# Minibinder design against a haemin-degrading HemS/ChuX domain-containing protein

The target was a haemin-degrading HemS/ChuX domain-containing protein from the TACK group.

Target sequence: MLFDLLSDIVANDDVLLIVKNNGATSETRSNSLSIRQKEKWITIGDNDGPAHMHVNSEKIKSAEFVQEVKPERTSFSVQFFDDNKERVLAAFFTKMYDDSKKLIPARKNAYDELKQKFSSKIKF

Starting binder sequence: GLRFVASVIGGSIEAVLLDPKGKVLDTYRKRAKNLSTPAQRVQAIIDMLESFTDDDLKDMAGKNSPEAAKEARRRFLAELRAELRRLQ

Predicted structure:
């Protein structure tokens, strides 16, 4: 479930995978990233590539599809939480709007298809 | 021995390394372009398997022999290359 969700997310271009703590934010673009799983560890990106991350699947307890409406645009993300409801990882779909500030249908459809496939709120 | 299997999943290709009892040792997926025809799908899987380094195969093998993982890839590539010729 988690591996398939992350795999489908990274199969889309221009998704920012974000890990944030009090001292730093790391943002990795999904383009051309592989994904693998060996036991509990999910690795996004090749070890010898320019960037990769290791996700402890045992620490991810839930996920949510989040659409945050703001005055200028809506953000579209999938957010992943631990057993304390703290965000561990987030995936933000970028390039959702064209130069005329109109929502790009193919991008919205890709997000909505994932949401329909996995449900808007997921427990692992 | 160990063996590889592969599949196409949407716009991605997947390789799975299995032990002799069929237990999954490692699952690897990446996006691939040009998966419209059977030949394109086989070629994409070949390219993926060829991209694994010796260190990748050692890591995939885990507690098993790295040589067993290398042999599994060699056998599977031979099958895939034969299939590619039949499709062309």
């Amino acid at each position: 479930m988690l591996f398939d969700l992350l795999s489908d997310i990274v199969a889309n271009d221009d998704v920012l995978l974000i890990v944030k703590n009090n001292g730093a934010t790391s943002e990795t673009r999904s383009n051309s990233l592989s994904i693998r799983q060996k036991e509990k560890w999910i690795t996004i990106g090749d070890n010898d590539g320019p960037a990769h991350m290791h996700v402890n699947s045992e620490k991810i307890k839930s996920a949510e599809f989040v659409q945050e409406v703001k005055p200028e645009r809506t953000s579209f993300s999938v957010q992943f939480f631990d057993d304390n409801k703290e965000r561990v990882l987030a995936a933000f779909f970028t390039k959702m709007y064209d130069d005329s500030k109109k929502l790009i249908p193919a991008r919205k459809n890709a997000y909505d298809e994932l949401k329909q496939k996995f449900s808007s709120k997921i427990k692992f | 021995g160990l063996r590889f299997v592969a599949s196409v999943i949407g716009g991605s290709i997947e390789a799975v390394l299995l032990d002799p009892k069929g237990k999954v040792l490692d699952t690897y997926r990446k996006r691939a372009k040009n998966l419209s025809t059977p030949a394109q799908r086989v070629q994409a899987i070949i390219d993926m398997l060829e991209s694994f380094t010796d260190d990748d195969l050692k890591d995939m093998a885990g507690k098993n022999s790295p040589e067993a993982a290398k042999e599994a890839r060699r056998r599977f590539l031979a099958e895939l290359r034969a299939e590619l010729r039949r499709l062309q």

Every structure and binding outcome described here was computed rather than measured.

## Trial 1: Arg31Phe

For the Arg31Phe variant, the interface was predicted to bind worse than in the starting design, which remained the reference. Arg31, on the binder's third strand, had formed a salt bridge with target Asp13, rested against Ala11 and hydrogen-bonded to the backbone of Val10, Ala11 and Asn12. With phenylalanine, the binder could not be placed reliably on the target. An aromatic ring supplies neither charge nor hydrogen-bond donors, which probably made it a poor partner for this polar patch.

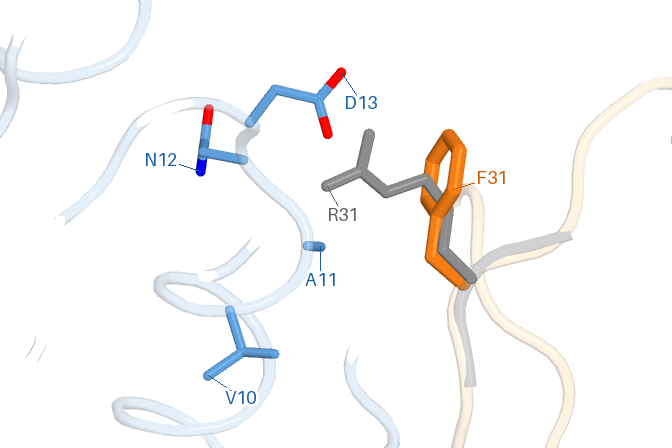
Arg31Phe beside target Val10, Ala11, Asn12 and Asp13, with the old side chain in gray, the new one in orange and target residues in blue. Each close-up shows one of several predicted models, with close polar atoms joined by dashes; the text goes by what most predictions agree on, which may be fewer bonds.

## Trial 2: Phe76Lys

Predicted binding strength for the Phe76Lys variant was higher than for the reference. Position 76 lay in the binder's third helix, and neither residue made lasting contact with the target, so the contacts did not explain the gain. The variant became the reference.

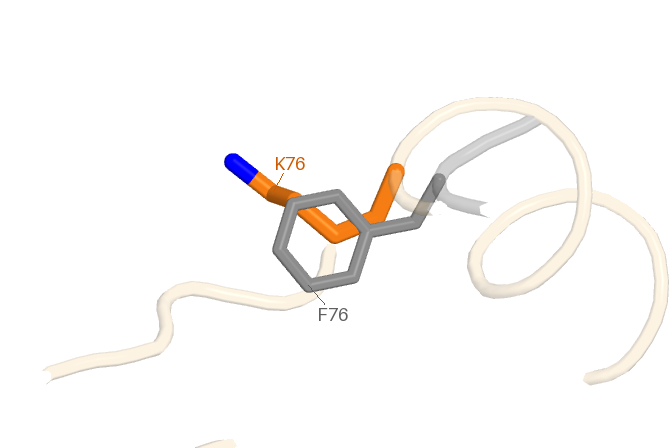
Phe76Lys, with no target residue near enough to be drawn.

## Trial 3: Arg29Asp, Arg31His and Asp59Asn

After Arg29Asp, Arg31His and Asp59Asn, the binder was expected to bind far more loosely, and the reference was kept. Binder Arg29, on the third strand, had lain against target Phe3, formed a salt bridge with Asp4, hydrogen-bonded to Ser7 and paired backbones with Ile35. Arg31 had bridged to target Asp13, and Asp59, in the second helix, to target Arg36.

The variant had no dependable binding position. All three substitutions removed a charge complementary to the target, and Asp29 would have brought a negative charge toward target Asp4. Their separate shares of the loss could not be determined.

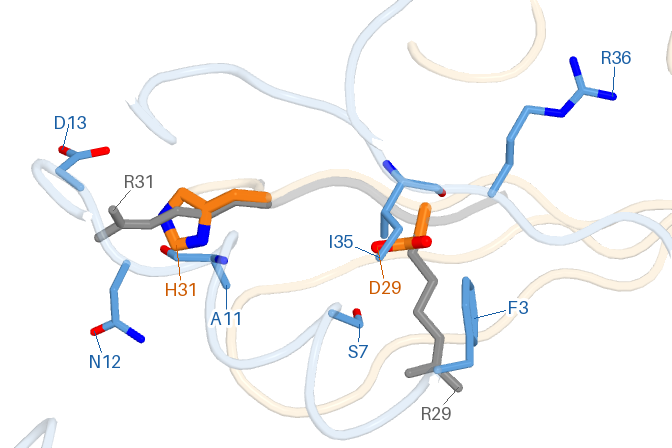
Arg29Asp and Arg31His laid onto the earlier design's pose, near target Phe3, Ser7, Ala11, Asp13 and Ile35.

## Trial 4: Arg31Ile

Arg31Ile pushed predicted binding downward and was not retained. Arginine's salt bridge to target Asp13 and hydrogen bond to the Ala11 backbone gave way to an uncertain placement of the whole binder. Aromatic and branched hydrophobic side chains had now both fared worse here, suggesting that nonpolar contact with Ala11 could not replace the polar interactions.

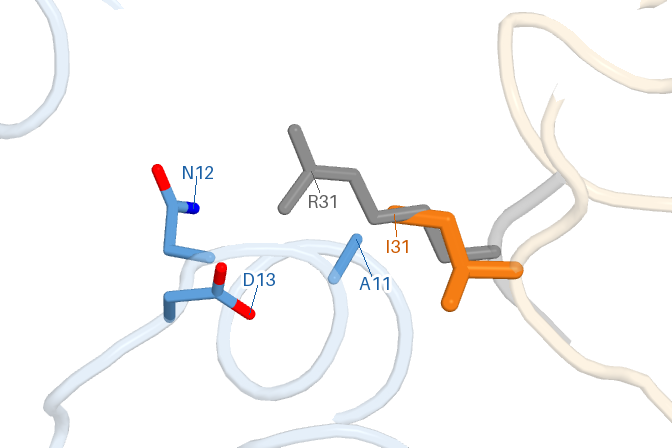
Arg31Ile beside target Ala11, Asn12 and Asp13.

## Trial 5: Asp26Ser, Arg29Val and Arg31Leu

With Asp26Ser, Arg29Val and Arg31Leu, the modelled interface bound far worse, so the reference stood. Binder Asp26, also on the third strand, had formed a salt bridge with target Arg36 and leaned on Lys38, while the two arginines had paired with target Asp4 and Asp13. No convincing arrangement of the complex emerged once all three were neutral. The strand probably depended on matching the target's charges, although this trial did not isolate any one position.

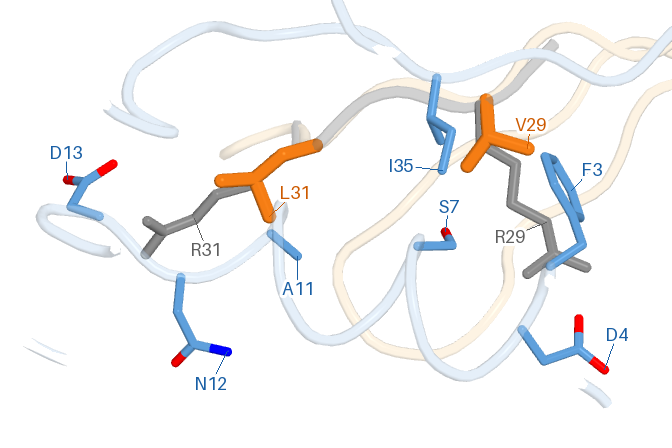
Arg29Val and Arg31Leu laid onto the earlier design's pose, near target Phe3, Asp4, Ser7, Ala11 and Asp13.

## Trial 6: Ile13Val

Computed binding strength for the Ile13Val variant rose above that of the reference, which it replaced. Neither side chain, on the binder's second strand, had a persistent target contact. Elsewhere, binder Leu25 and Met60 gained backbone hydrogen bonds to target Lys38. Removing a methyl group may have let the binder settle differently, but any such effect was indirect.

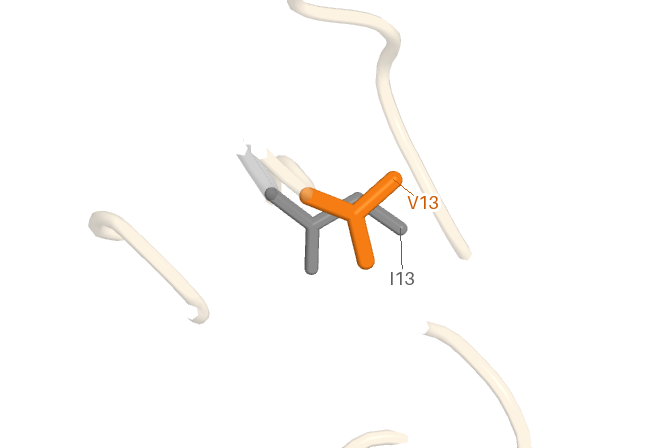
Ile13Val, with no target residue within drawing range.

## Trial 7: Asp26Glu

After Asp26Glu, the binder was predicted to bind tighter, and the substitution was carried forward. Glutamate kept aspartate's salt bridge to target Arg36 and also nestled against Arg36 and Lys38. Meanwhile, binder Asp56 took over from Asp59 as the second helix's salt-bridge partner for Arg36. The extra methylene plausibly offered more reach and contact surface while preserving the charge that suited this basic patch.

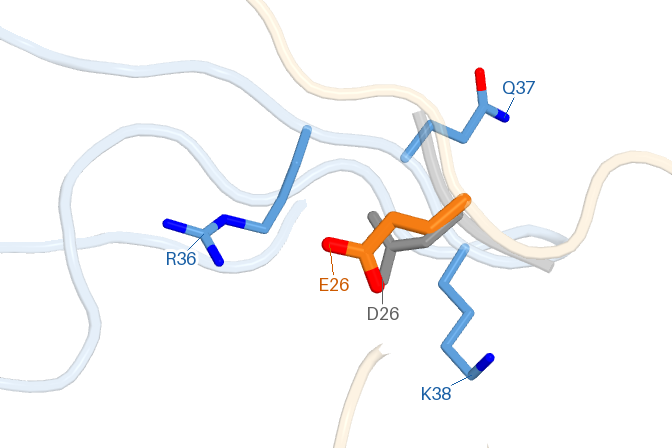
Asp26Glu beside target Arg36, Gln37 and Lys38.

## Trial 8: Gly11Pro, Ser12Leu and Gln40His

Together, Gly11Pro, Ser12Leu and Gln40His moved computed binding upward, and all three entered the reference. On the binder's second strand, Ser12 had only grazed target Ala11, whereas Leu12 sat against it. Pro11, in the preceding loop, brushed Ala11 where glycine had made no regular contact. Position 40, in the first helix, did not engage the target in either form.

Leucine suited the small nonpolar surface of Ala11, and proline may have stiffened the loop, but none of the substitutions was tested alone.

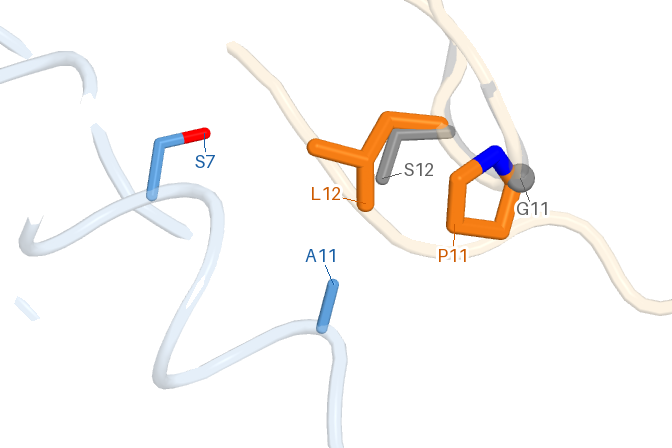
Ser12Leu and Gly11Pro beside target Ser7 and Ala11.

## Trial 9: Glu26Trp, Arg31Glu and Asp56Tyr

For the variant carrying Glu26Trp, Arg31Glu and Asp56Tyr, the interface was predicted to bind far worse, and it was dropped. Binder Glu26 and Asp56 had both formed salt bridges with target Arg36. Trp26 merely lay against Arg36 and Lys38, and Tyr56 against Lys38. Glu31 touched target Ala11 but lost arginine's hydrogen bond there and its salt bridge to Asp13.

The binder also shifted, losing the links from its Leu12 to Ala11, Leu25 to Lys38 and Arg29 to Ser7. Binder Thr27 and Ser51 gained contact with Gln37 and Arg36, respectively, while binder Glu50 came close to the like-charged target Asp48. The new packing apparently could not make up for the lost charge pairing.

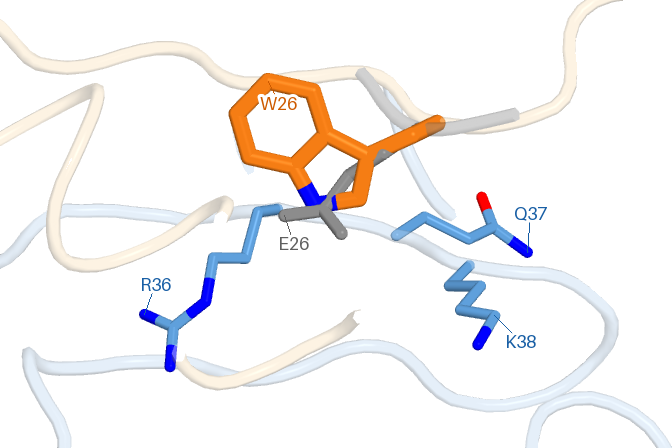
Glu26Trp beside target Arg36, Gln37 and Lys38.

## Trial 10: Asp59Thr

Predicted binding strength for the Asp59Thr variant was about level with the reference, which was kept. A backbone hydrogen bond from binder Asp59 to target Lys38 gave way to a glancing contact, and binder Leu12 gained contact with target Ser7. Asp59 had already ceded its salt bridge to Asp56, which may explain why its charge was dispensable.

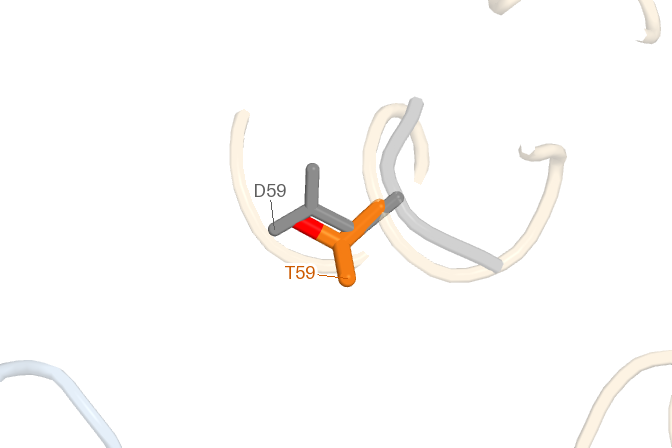
Asp59Thr, with no target residue close enough to appear.

## Trial 11: Asp59Thr, Pro66Leu and Arg75Val

After Asp59Thr, Pro66Leu and Arg75Val, the binder was expected to bind much as before, and none was adopted. Thr59 again only skimmed target Lys38 in place of the backbone hydrogen bond. Positions 66 and 75, in the binder's third helix, had no sustained target contact before or after, consistent with their making little net difference.

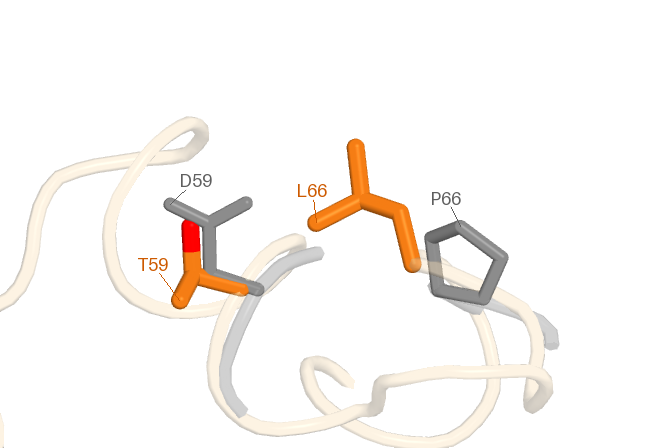
Asp59Thr and Pro66Leu, with no target residue near enough to be shown.

## Trial 12: Arg29Trp

Arg29Trp drove predicted binding sharply downward, leaving the reference unchanged. Arginine had engaged target Phe3, Asp4 and Ser7 while its backbone paired with Ile35, but the tryptophan variant found no reliable position on the target. This substitution isolated the importance of position 29. Arginine's flexible stem and charged tip probably served the nonpolar Phe3 and acidic Asp4 together, as a rigid, neutral ring could not.

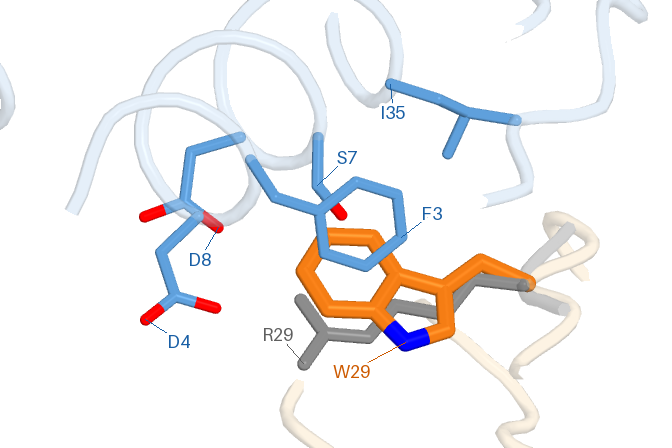
Arg29Trp laid onto the earlier design's pose, near target Phe3, Asp4, Ser7, Asp8 and Ile35.

## Trial 13: Arg31Lys, Ile45Leu and Asn64Tyr

With Arg31Lys, Ile45Leu and Asn64Tyr, the modelled interface bound better, and this variant became the reference. Lys31 kept the salt bridge to target Asp13 but gave up the hydrogen bond to the Ala11 backbone. Binder Asp59 also lost its backbone hydrogen bond to Lys38. Binder positions 45, in the first helix, and 64, in a loop, made no stable target contact either way.

The contacts did not account for the gain, and no single substitution could be credited. Still, the result suggested that positive charge mattered more at position 31 than arginine itself.

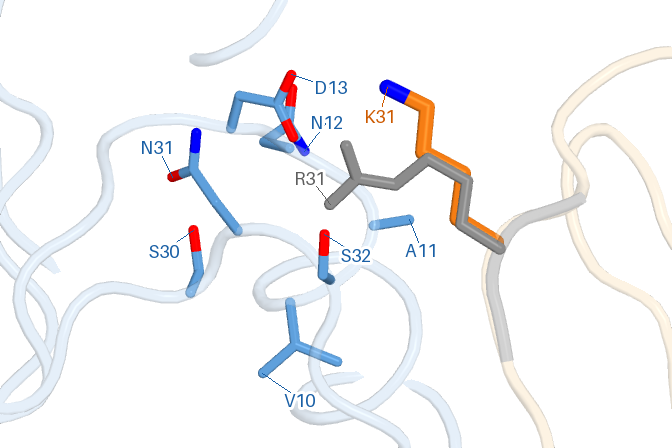
Arg31Lys beside target residues including Val10, Ala11, Asn12 and Asp13.

## Trial 14: Tyr28Thr

Computed binding strength for the Tyr28Thr variant fell below that of the reference, and tyrosine was kept. On the binder's third strand, Tyr28 had covered target Ser34 and Arg36, whereas threonine reached only Arg36. Binder Asp56 lost its salt bridge to Arg36, although Lys31 gained a hydrogen bond to the target's Ala11 backbone. The broad ring may have both filled this surface and helped position Arg36.

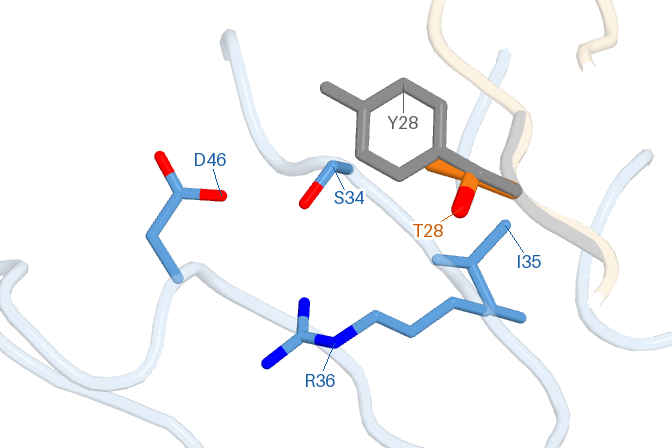
Tyr28Thr beside target Ser34, Ile35, Arg36 and Asp46.

## Trial 15: Leu12Gln, Tyr28Ser and Arg29His

After Leu12Gln, Tyr28Ser and Arg29His, the binder was predicted to bind far more loosely, and the variant was set aside. Gln12 stayed against target Ala11 and replaced leucine's packing on Ser7 with hydrogen bonds. Ser28 lost tyrosine's coverage, only brushing target Ile35 and Arg36. His29 preserved the contacts with Phe3, Ser7 and Ile35, but not the salt bridge to Asp4.

As with Tyr28Thr, binder Asp56 let go of Arg36 and Lys31 gained a hydrogen bond to the Ala11 backbone. Binder Leu25 also lost its bond to Lys38. The added hydrogen bonds apparently did not compensate for the missing ring and salt bridges.

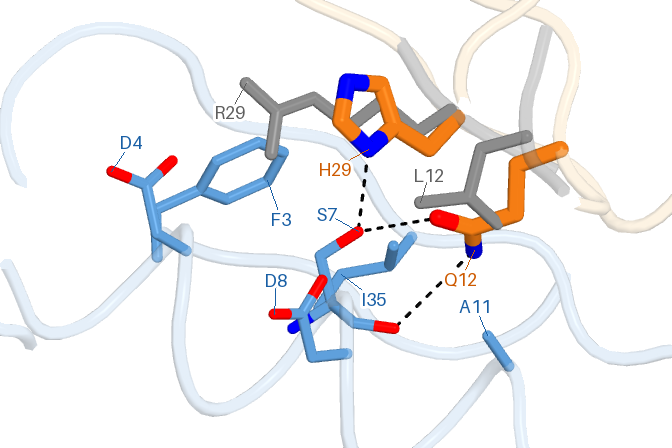
Arg29His and Leu12Gln near target Phe3, Asp4, Ser7, Asp8, Ala11 and Ile35.

## Trial 16: Asp55Ser

Asp55Ser left predicted binding essentially where it was and was not carried forward. Unlike its neighbor Asp56 in the binder's second helix, position 55 had no consistent target partner as either residue, so its charge probably contributed little.

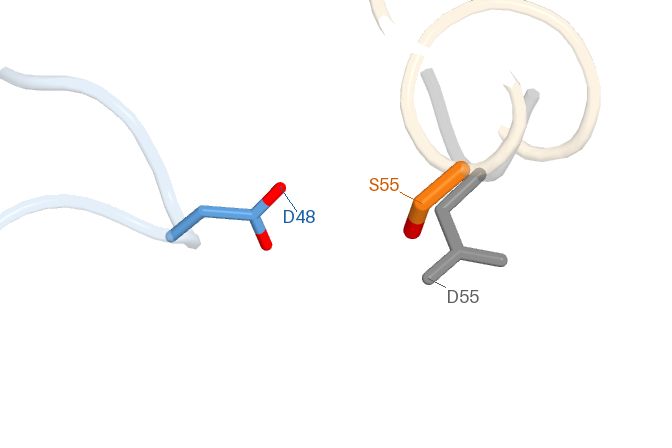
Asp55Ser near target Asp48.

## Final design

The best design was the reference from trial 13, carrying Gly11Pro, Ser12Leu, Ile13Val, Asp26Glu, Arg31Lys, Gln40His, Ile45Leu, Asn64Tyr and Phe76Lys. It was predicted to bind far better than the starting design, with a confidently modelled interface.

Final binder sequence: GLRFVASVIGPLVEAVLLDPKGKVLETYRKKAKNLSTPAHRVQALIDMLESFTDDDLKDMAGKYSPEAAKEARRRKLAELRAELRRLQ

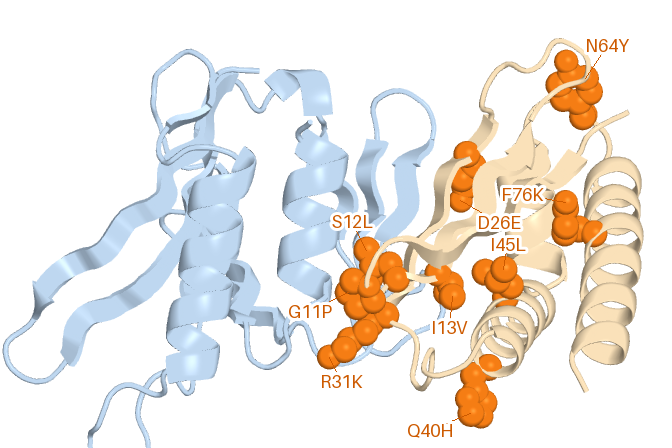
The whole final complex, with the target in pale blue, the binder in pale orange and side chains that differ from the start as orange spheres.

## What the predictions favored for this target

The predictions favored a binder strand running along the target's strand, with binder Thr27 and Arg29 pairing backbones with target Gln37 and Ile35. Binder Leu25 and Met60 added backbone hydrogen bonds to target Lys38.

Matching charges appeared central. On the binder, the favored residues were arginine at 29 for target Asp4, lysine or arginine at 31 for Asp13, and acidic side chains at 26 and 56 for Arg36, with glutamate preferred to aspartate at 26. Packing came from binder Tyr28 over Ser34 and Arg36, Lys30 against Ser34, Thr27 and Arg29 against Phe3, and Leu12 against Ser7 and Ala11.

The changes to avoid were replacing Arg29, making position 31 hydrophobic and shrinking Tyr28. Combinations that removed or reversed several paired charges also fared far worse. Binder positions 55, 59, 66 and 75 tolerated the substitutions tried, while the predicted gains from Phe76Lys and Ile13Val showed that residues without direct target contact could still matter.